# Mutating a minibinder against phosphopantetheine adenylyltransferase

The target, phosphopantetheine adenylyltransferase from Liquorilactobacillus: MKAVFPGSFDPVTNGHLDIIQRASKIFDQVIVLVMTNTSKQGLFSVAERQALLQETLTAYQNVTVKTAADHLTVQAVNQLQARIIIRGVRNVKDFDFEKDMAILNRKLDNKIETLFLPSSPEFSMISSSYIKEIAYFGGSLRKLVPASVEVALKKRLKINE

The starting binder, 90 residues long: SREEAEANLEFLKRLLSQQGINRALYRLFKDKGDGAVVEVPHGDTSIRFELKDDGLTLSRRKGDAAAEATLIQDGDDDDAPVRPTFELLV

The site combined a helical stretch of the target, from K93 to L108, with R87, R90 and the mostly loop segments M35 to T38 and D70 to Q75. The starting binder could not be placed on the target with confidence. Each step mutated the baseline, meaning the best design up to then. Nothing was tested at the bench: all structures and binding effects are model predictions.

## Step 1: I to S at position 21

With serine replacing isoleucine in a binder loop, computed binding rose sharply. A defined pose appeared, in which S21 hydrogen-bonded to the target's D70, nestled against D70 and H71, and made a backbone-to-backbone hydrogen bond with H71. A small hydroxyl probably suited this polar spot better than a branched hydrocarbon. This became the baseline.

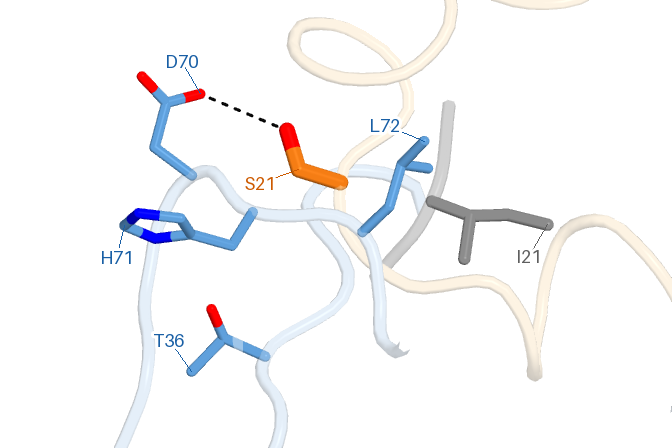
I to S at position 21 near the target's T36, D70, H71 and L72, with the old side chain gray, the new one orange and target residues blue. Only one of the repeated predictions is pictured each time, with dashes for its possible hydrogen bonds; the description keeps to bonds found in a majority of the models.

## Step 2: V to T at position 40

This first-strand mutation left the ranking about level. Valine had rested on the target's I103, L104 and K107, whereas threonine only grazed the first two. Elsewhere, binder Q18 and Q19 gained contacts with target R87 and L72, while binder S17 lost a backbone hydrogen bond to target N37. These shifts may have canceled out, and valine stayed.

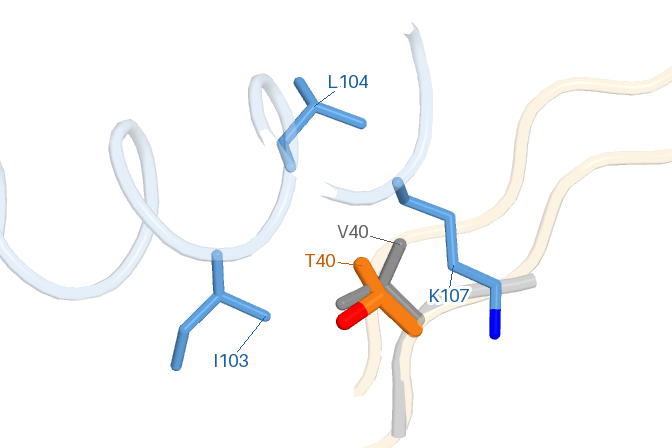
V to T at position 40, with the target's I103, L104 and K107.

## Step 3: V to M at position 38

Methionine on the same strand ranked higher. Valine had reached only the target's K107, but the longer, flexible side chain also lay against L108, plausibly burying more nonpolar surface. M38 joined the baseline.

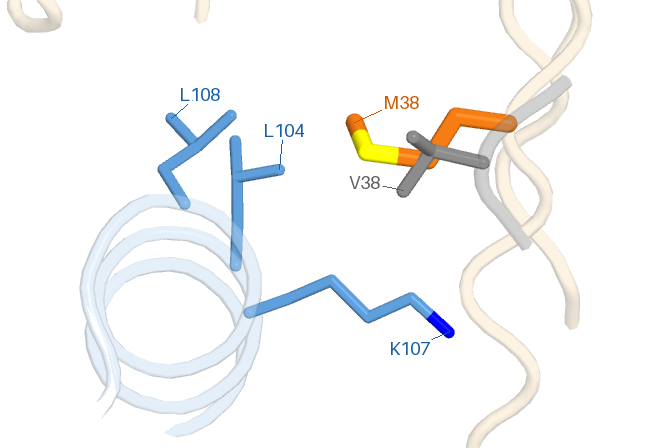
V to M at position 38, beside the target's L104, K107 and L108.

## Step 4: Q to L at position 19, E to K at position 39

Mutating the first helix and first strand together made little difference to computed binding. L19 preserved glutamine's backbone hydrogen bonds to the target's T73 and added packing on M101 and L104. Binder K39 formed a backbone hydrogen bond to target K107, which glutamate had only brushed. The extra contacts brought no clear benefit, and neither mutation was kept.

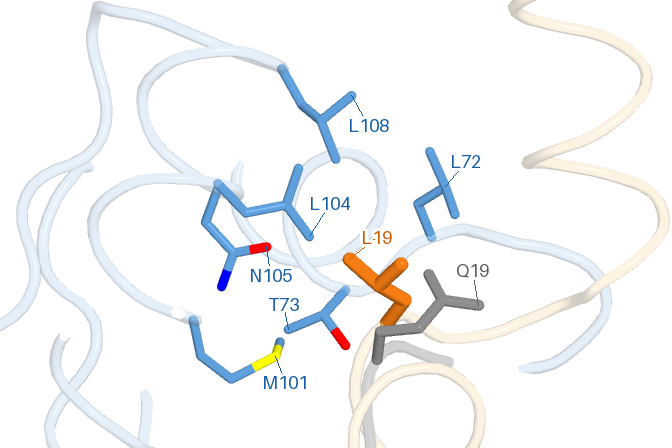
Q to L at position 19, among the target's L72, T73, M101, L104, N105 and L108.

## Step 5: V to F at position 82

Phenylalanine in the fifth strand scored much like the baseline. Valine had scarcely met the target's S39, and the ring found no lasting partner, suggesting a peripheral position. The baseline stood.

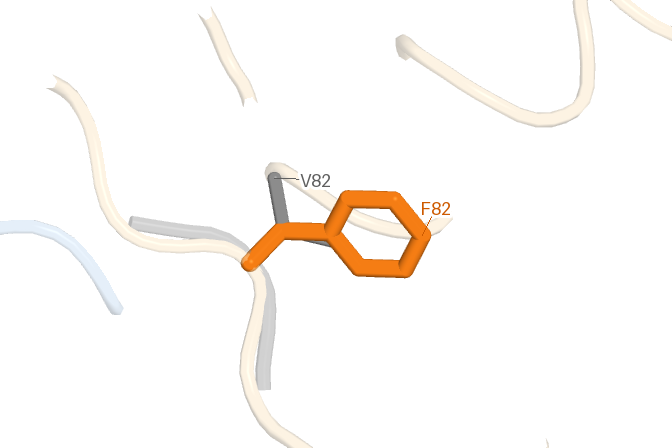
V to F at position 82, with no target residue near enough to draw.

## Step 6: A to T at position 24, L to E at position 28

This second-helix pair was far inferior by the score. Alanine had fitted against the target's H71 and L72; threonine kept L72 and hydrogen-bonded to the D70 backbone but gave up H71. E28 pressed on L72, where leucine had lightly touched L72 and L108. Although binder I47 gained contact with target D100, S21 lost its backbone bond to H71 and M38 lost L108. Crowding at 24 or charge beside a leucine could each be responsible, and both mutations were dropped.

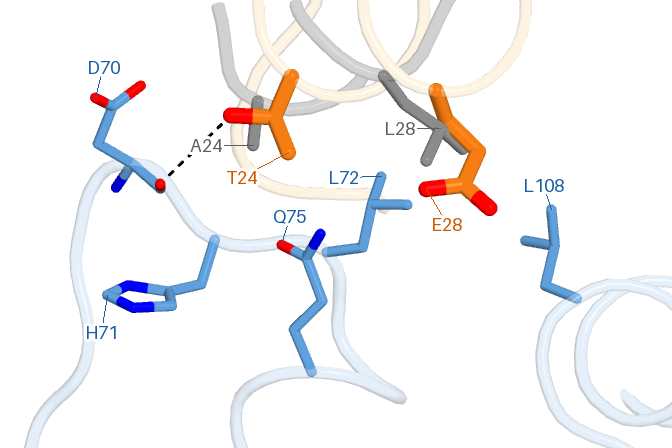
A to T at position 24 and L to E at position 28, with the target's D70, H71, L72, Q75 and L108.

## Step 7: V to Q at position 40

The ranking hardly moved with glutamine on the first strand. It retained valine's contacts with the target's L104 and K107, added I103, and hydrogen-bonded to the backbone at D100 and L104. As with threonine, the position seemed to tolerate polarity without rewarding it, so valine remained.

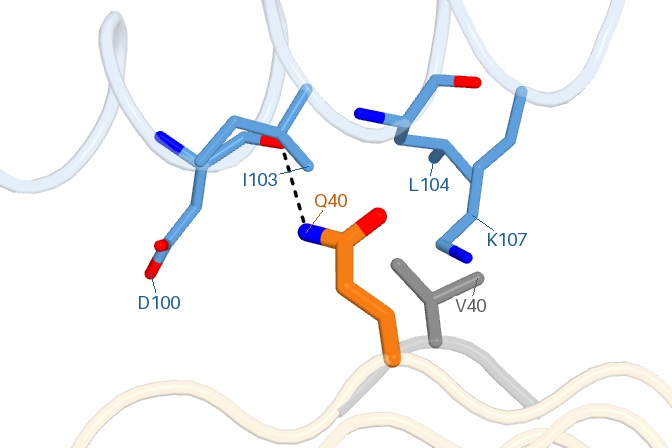
V to Q at position 40, facing the target's D100, I103, L104 and K107.

## Step 8: L to R at position 15

Computed binding fell steeply with arginine in the first helix. Leucine had covered the target's M101 and L104, while arginine held only M101, and binder A24 slipped off target L72. A charged group was probably a poor match for this greasy patch. It was discarded.

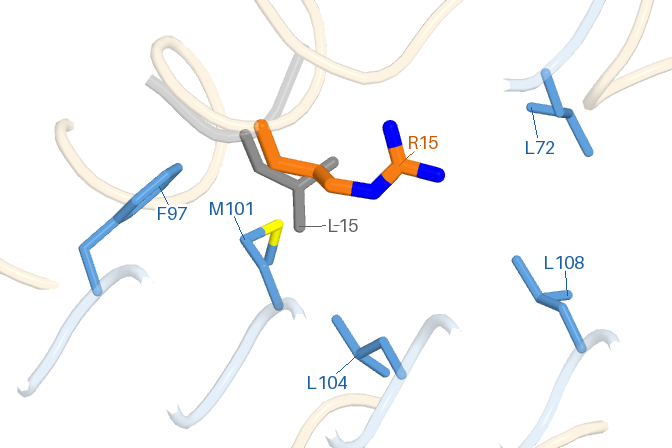
L to R at position 15, with the target's L72, F97, M101, L104 and L108.

## Step 9: R to Y at position 60

By the model, tyrosine in the third strand left the binder about as likely to bind. Arginine's salt bridge with the target's D100 gave way to a glancing contact, so that ion pair apparently contributed little. The baseline kept R60.

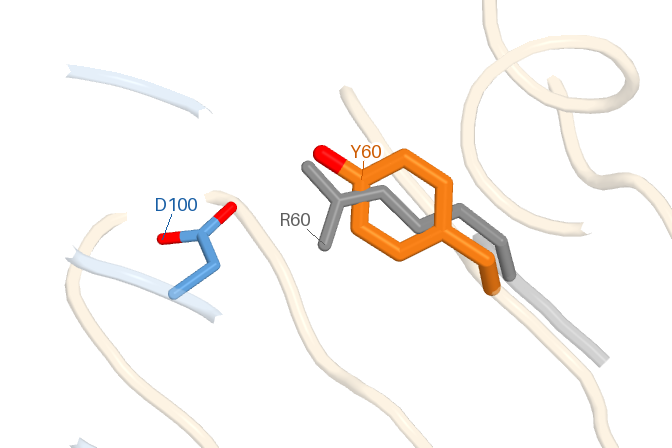
R to Y at position 60, opposite the target's D100.

## Step 10: L to F at position 15, N to T at position 22

These mutations, in the first and second helices, ranked lower. F15 contacted the target's M101 and L104 just as leucine had, and binder I47 also reached L104, but T22 lost asparagine's hydrogen bond to target S39. The cost could have come from the bulkier ring, the missing bond or both. Neither mutation was adopted.

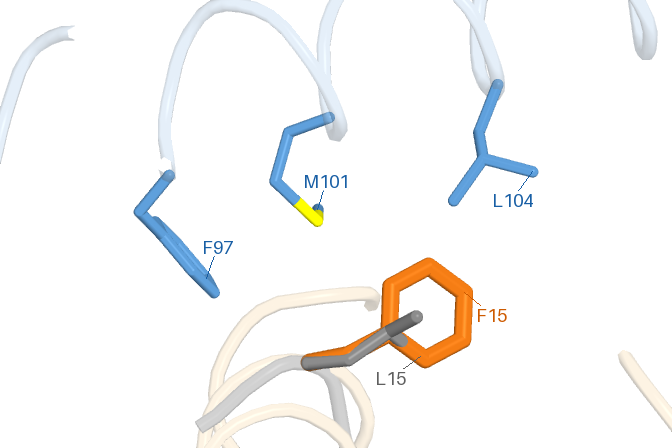
L to F at position 15, against the target's F97, M101 and L104.

## Step 11: L to G at position 16, V to A at position 82

Shrinking these first-helix and fifth-strand residues made the design far less likely to bind, by the model. No reliable pose remained. L16 and V82 had only skimmed the target's N37 and S39, respectively, so their contacts do not explain the drop. Glycine may have weakened the helix, or the smaller side chains may have loosened the fold. Both were rejected.

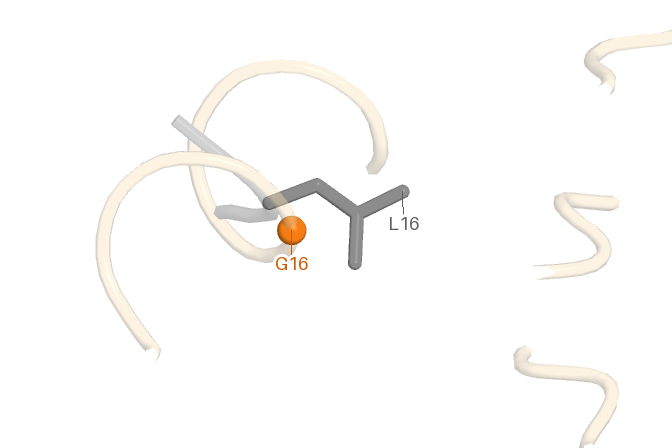
L to G at position 16, with no target residue within drawing range.

## Step 12: S to N at position 21, L to Q at position 25

This loop and second-helix combination ranked far lower, and the model could no longer settle on a pose. Serine had engaged the target's D70 and H71, and leucine had leaned on L72. Asparagine may have been too large for the first spot, or glutamine too polar for the second. The baseline was retained.

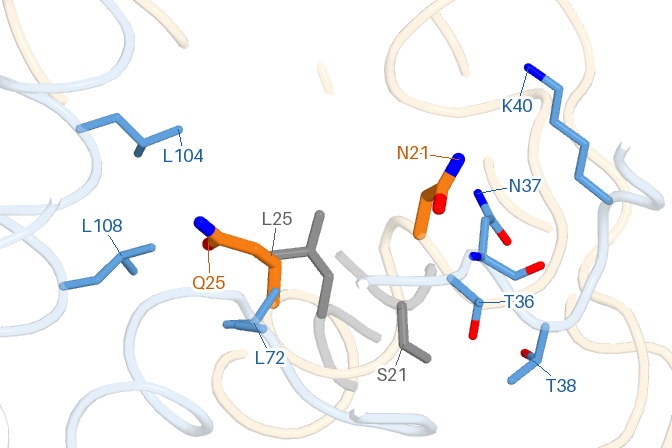
S to N at position 21 and L to Q at position 25, overlaid on the earlier pose, with the target's T36, N37, T38, K40, L72, L104 and L108.

## Step 13: L to A at position 25

Alanine in the second helix lowered computed binding. It barely reached the target's L72, against which leucine had packed. Consistent with the previous step, this position appeared to need a sizable nonpolar side chain, and L25 stayed.

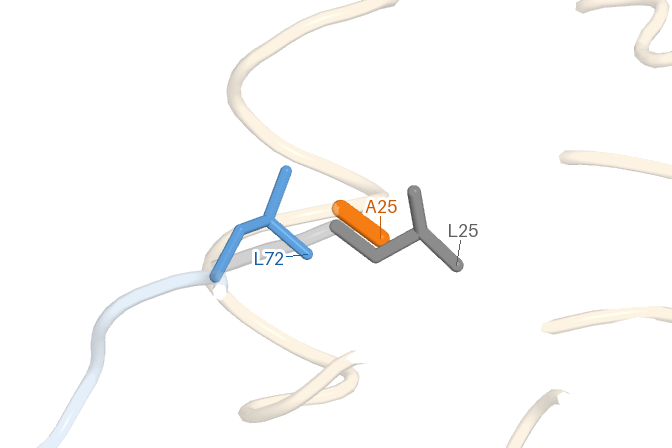
L to A at position 25, next to the target's L72.

## Step 14: S to R at position 17, H to Y at position 42

Together, these first-helix and first-strand mutations were superior by the score. Position 17 merely traded a faint contact with the target's K40 for one with N37. At 42, histidine had rested on target K99 and I103; tyrosine lay against D100 and I103 and hydrogen-bonded to the D100 backbone. Tyrosine can offer both a broad ring and a hydroxyl, but neither mutation was tested alone, so the credit belongs to the pair. Both entered the baseline.

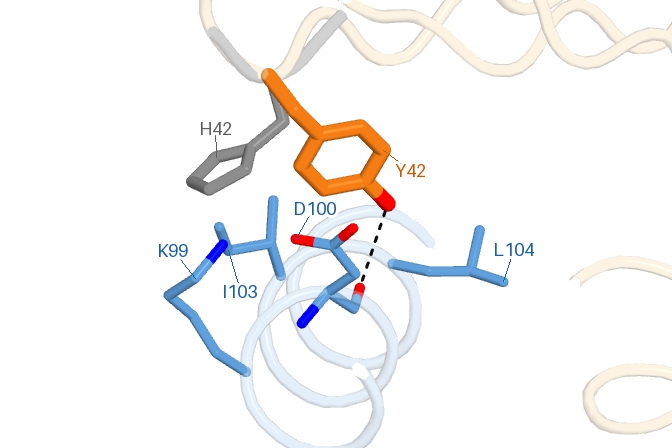
H to Y at position 42, with the target's K99, D100, I103 and L104.

## Step 15: R to S at position 27

Serine in the second helix had no appreciable effect on the ranking. Neither side chain kept up a contact with the target, and arginine was left in place.

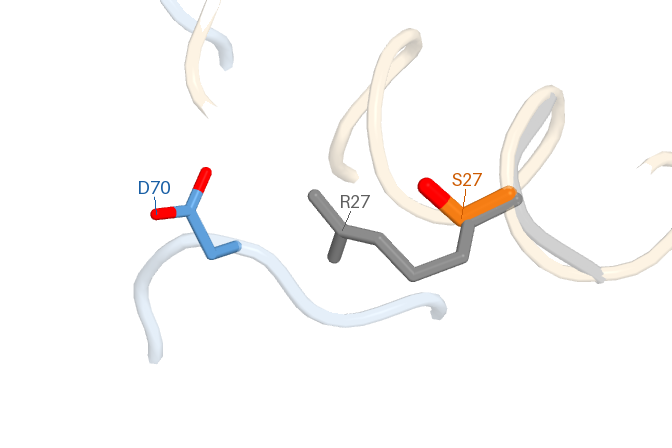
R to S at position 27, shown with the target's D70.

## Step 16: R to V at position 14

Valine in the first helix was markedly inferior by the score. Despite lying near the target's positive R90, arginine had formed a salt bridge with D94 and packed on F97. Valine did neither, probably for lack of both reach and charge. Binder Q19 gained a hydrogen bond to target N105, but Q18 lost its bonds to R87 and E98, and A24 lost L72. The mutation was abandoned.

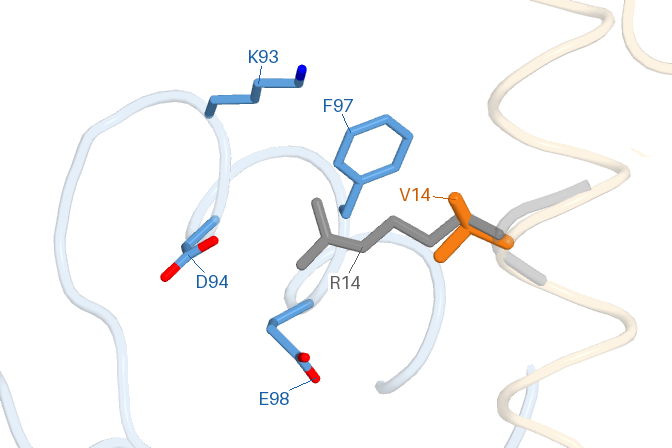
R to V at position 14, near the target's K93, D94, F97 and E98.

## Step 17: R to S at position 14, F to L at position 49

Computed binding went down with this first-helix and second-strand pair. Serine still touched the target's F97 but could not form the D94 salt bridge, and L49 only grazed L104, where phenylalanine had packed. Binder Y42 shifted from target D100 to K99, losing its hydrogen bond, while V40 picked up I103. The result fitted a need for arginine at 14, though L49 may have contributed. Neither mutation was carried forward.

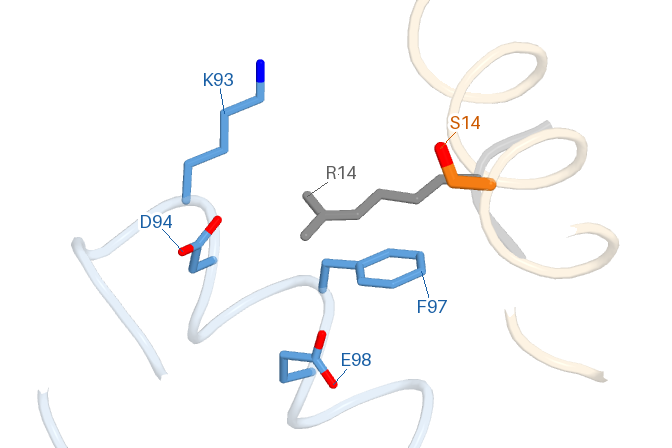
R to S at position 14, alongside the target's K93, D94, F97 and E98.

## Step 18: A to F at position 24

Phenylalanine in the second helix ranked far below the baseline and left no dependable pose. Alanine had sat against the target's H71 and L72, where there was probably no room for a ring. The threonine-containing variant had pointed the same way, and alanine was kept.

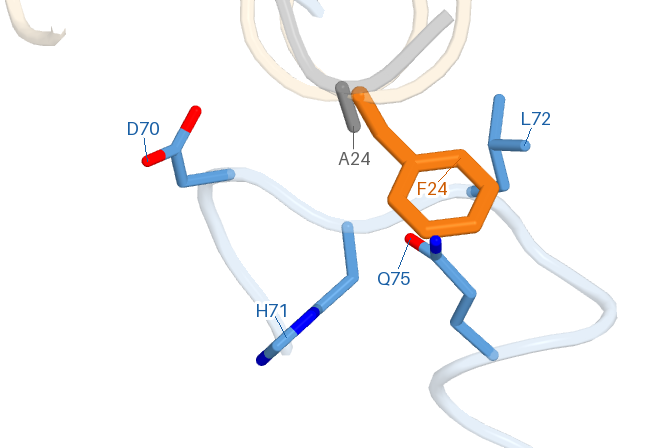
A to F at position 24, superimposed on the earlier pose, with the target's D70, H71, L72 and Q75.

## The final design

The best design came from step 14: SREEAEANLEFLKRLLRQQGSNRALYRLFKDKGDGAVMEVPYGDTSIRFELKDDGLTLSRRKGDAAAEATLIQDGDDDDAPVRPTFELLV

It carried I to S at position 21, V to M at position 38, S to R at position 17 and H to Y at position 42. It ranked far above the start, with a confidently predicted interface.

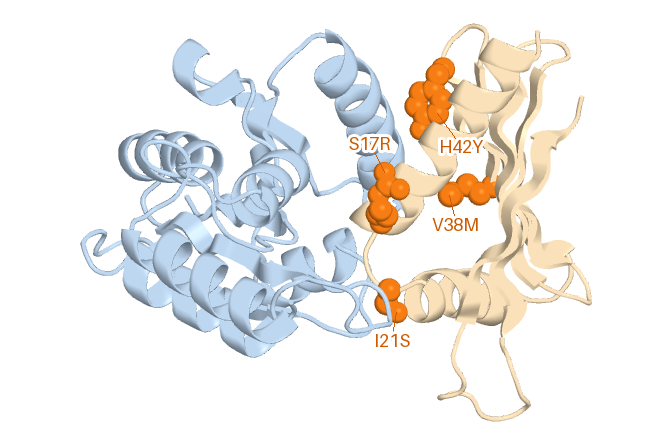
The whole final complex, with the target pale blue, the binder pale orange and side chains that differ from the start as orange spheres.

## What this target wants from a binder

At the target's D70 to L72 loop, the predictions favor a close fit: a small hydrogen-bonding serine at binder position 21, alanine at 24 and leucine at 25. In the final model, binder R23 added a salt bridge to D70, and the Q19 backbone bonded to target T73.

Along the target's helix, they favor nonpolar cover, with binder L15 on M101 and L104 and the longer M38 on K107 and L108. They also favor a long, positive side chain at 14, where arginine met target D94 and F97. Binder Y42, which helped in combination with R17, contacted D100 and I103. Binder F11 on F97 and D100, F49 on L104, and Q18 bonding to R87 and E98 also supported the modeled interface, though none was mutated alone.

Positions 27, 40, 60 and 82 tolerated the single substitutions tried. The predictions argue against isoleucine at 21, bulk at 24, charge at 15, and short side chains at 14 or 25.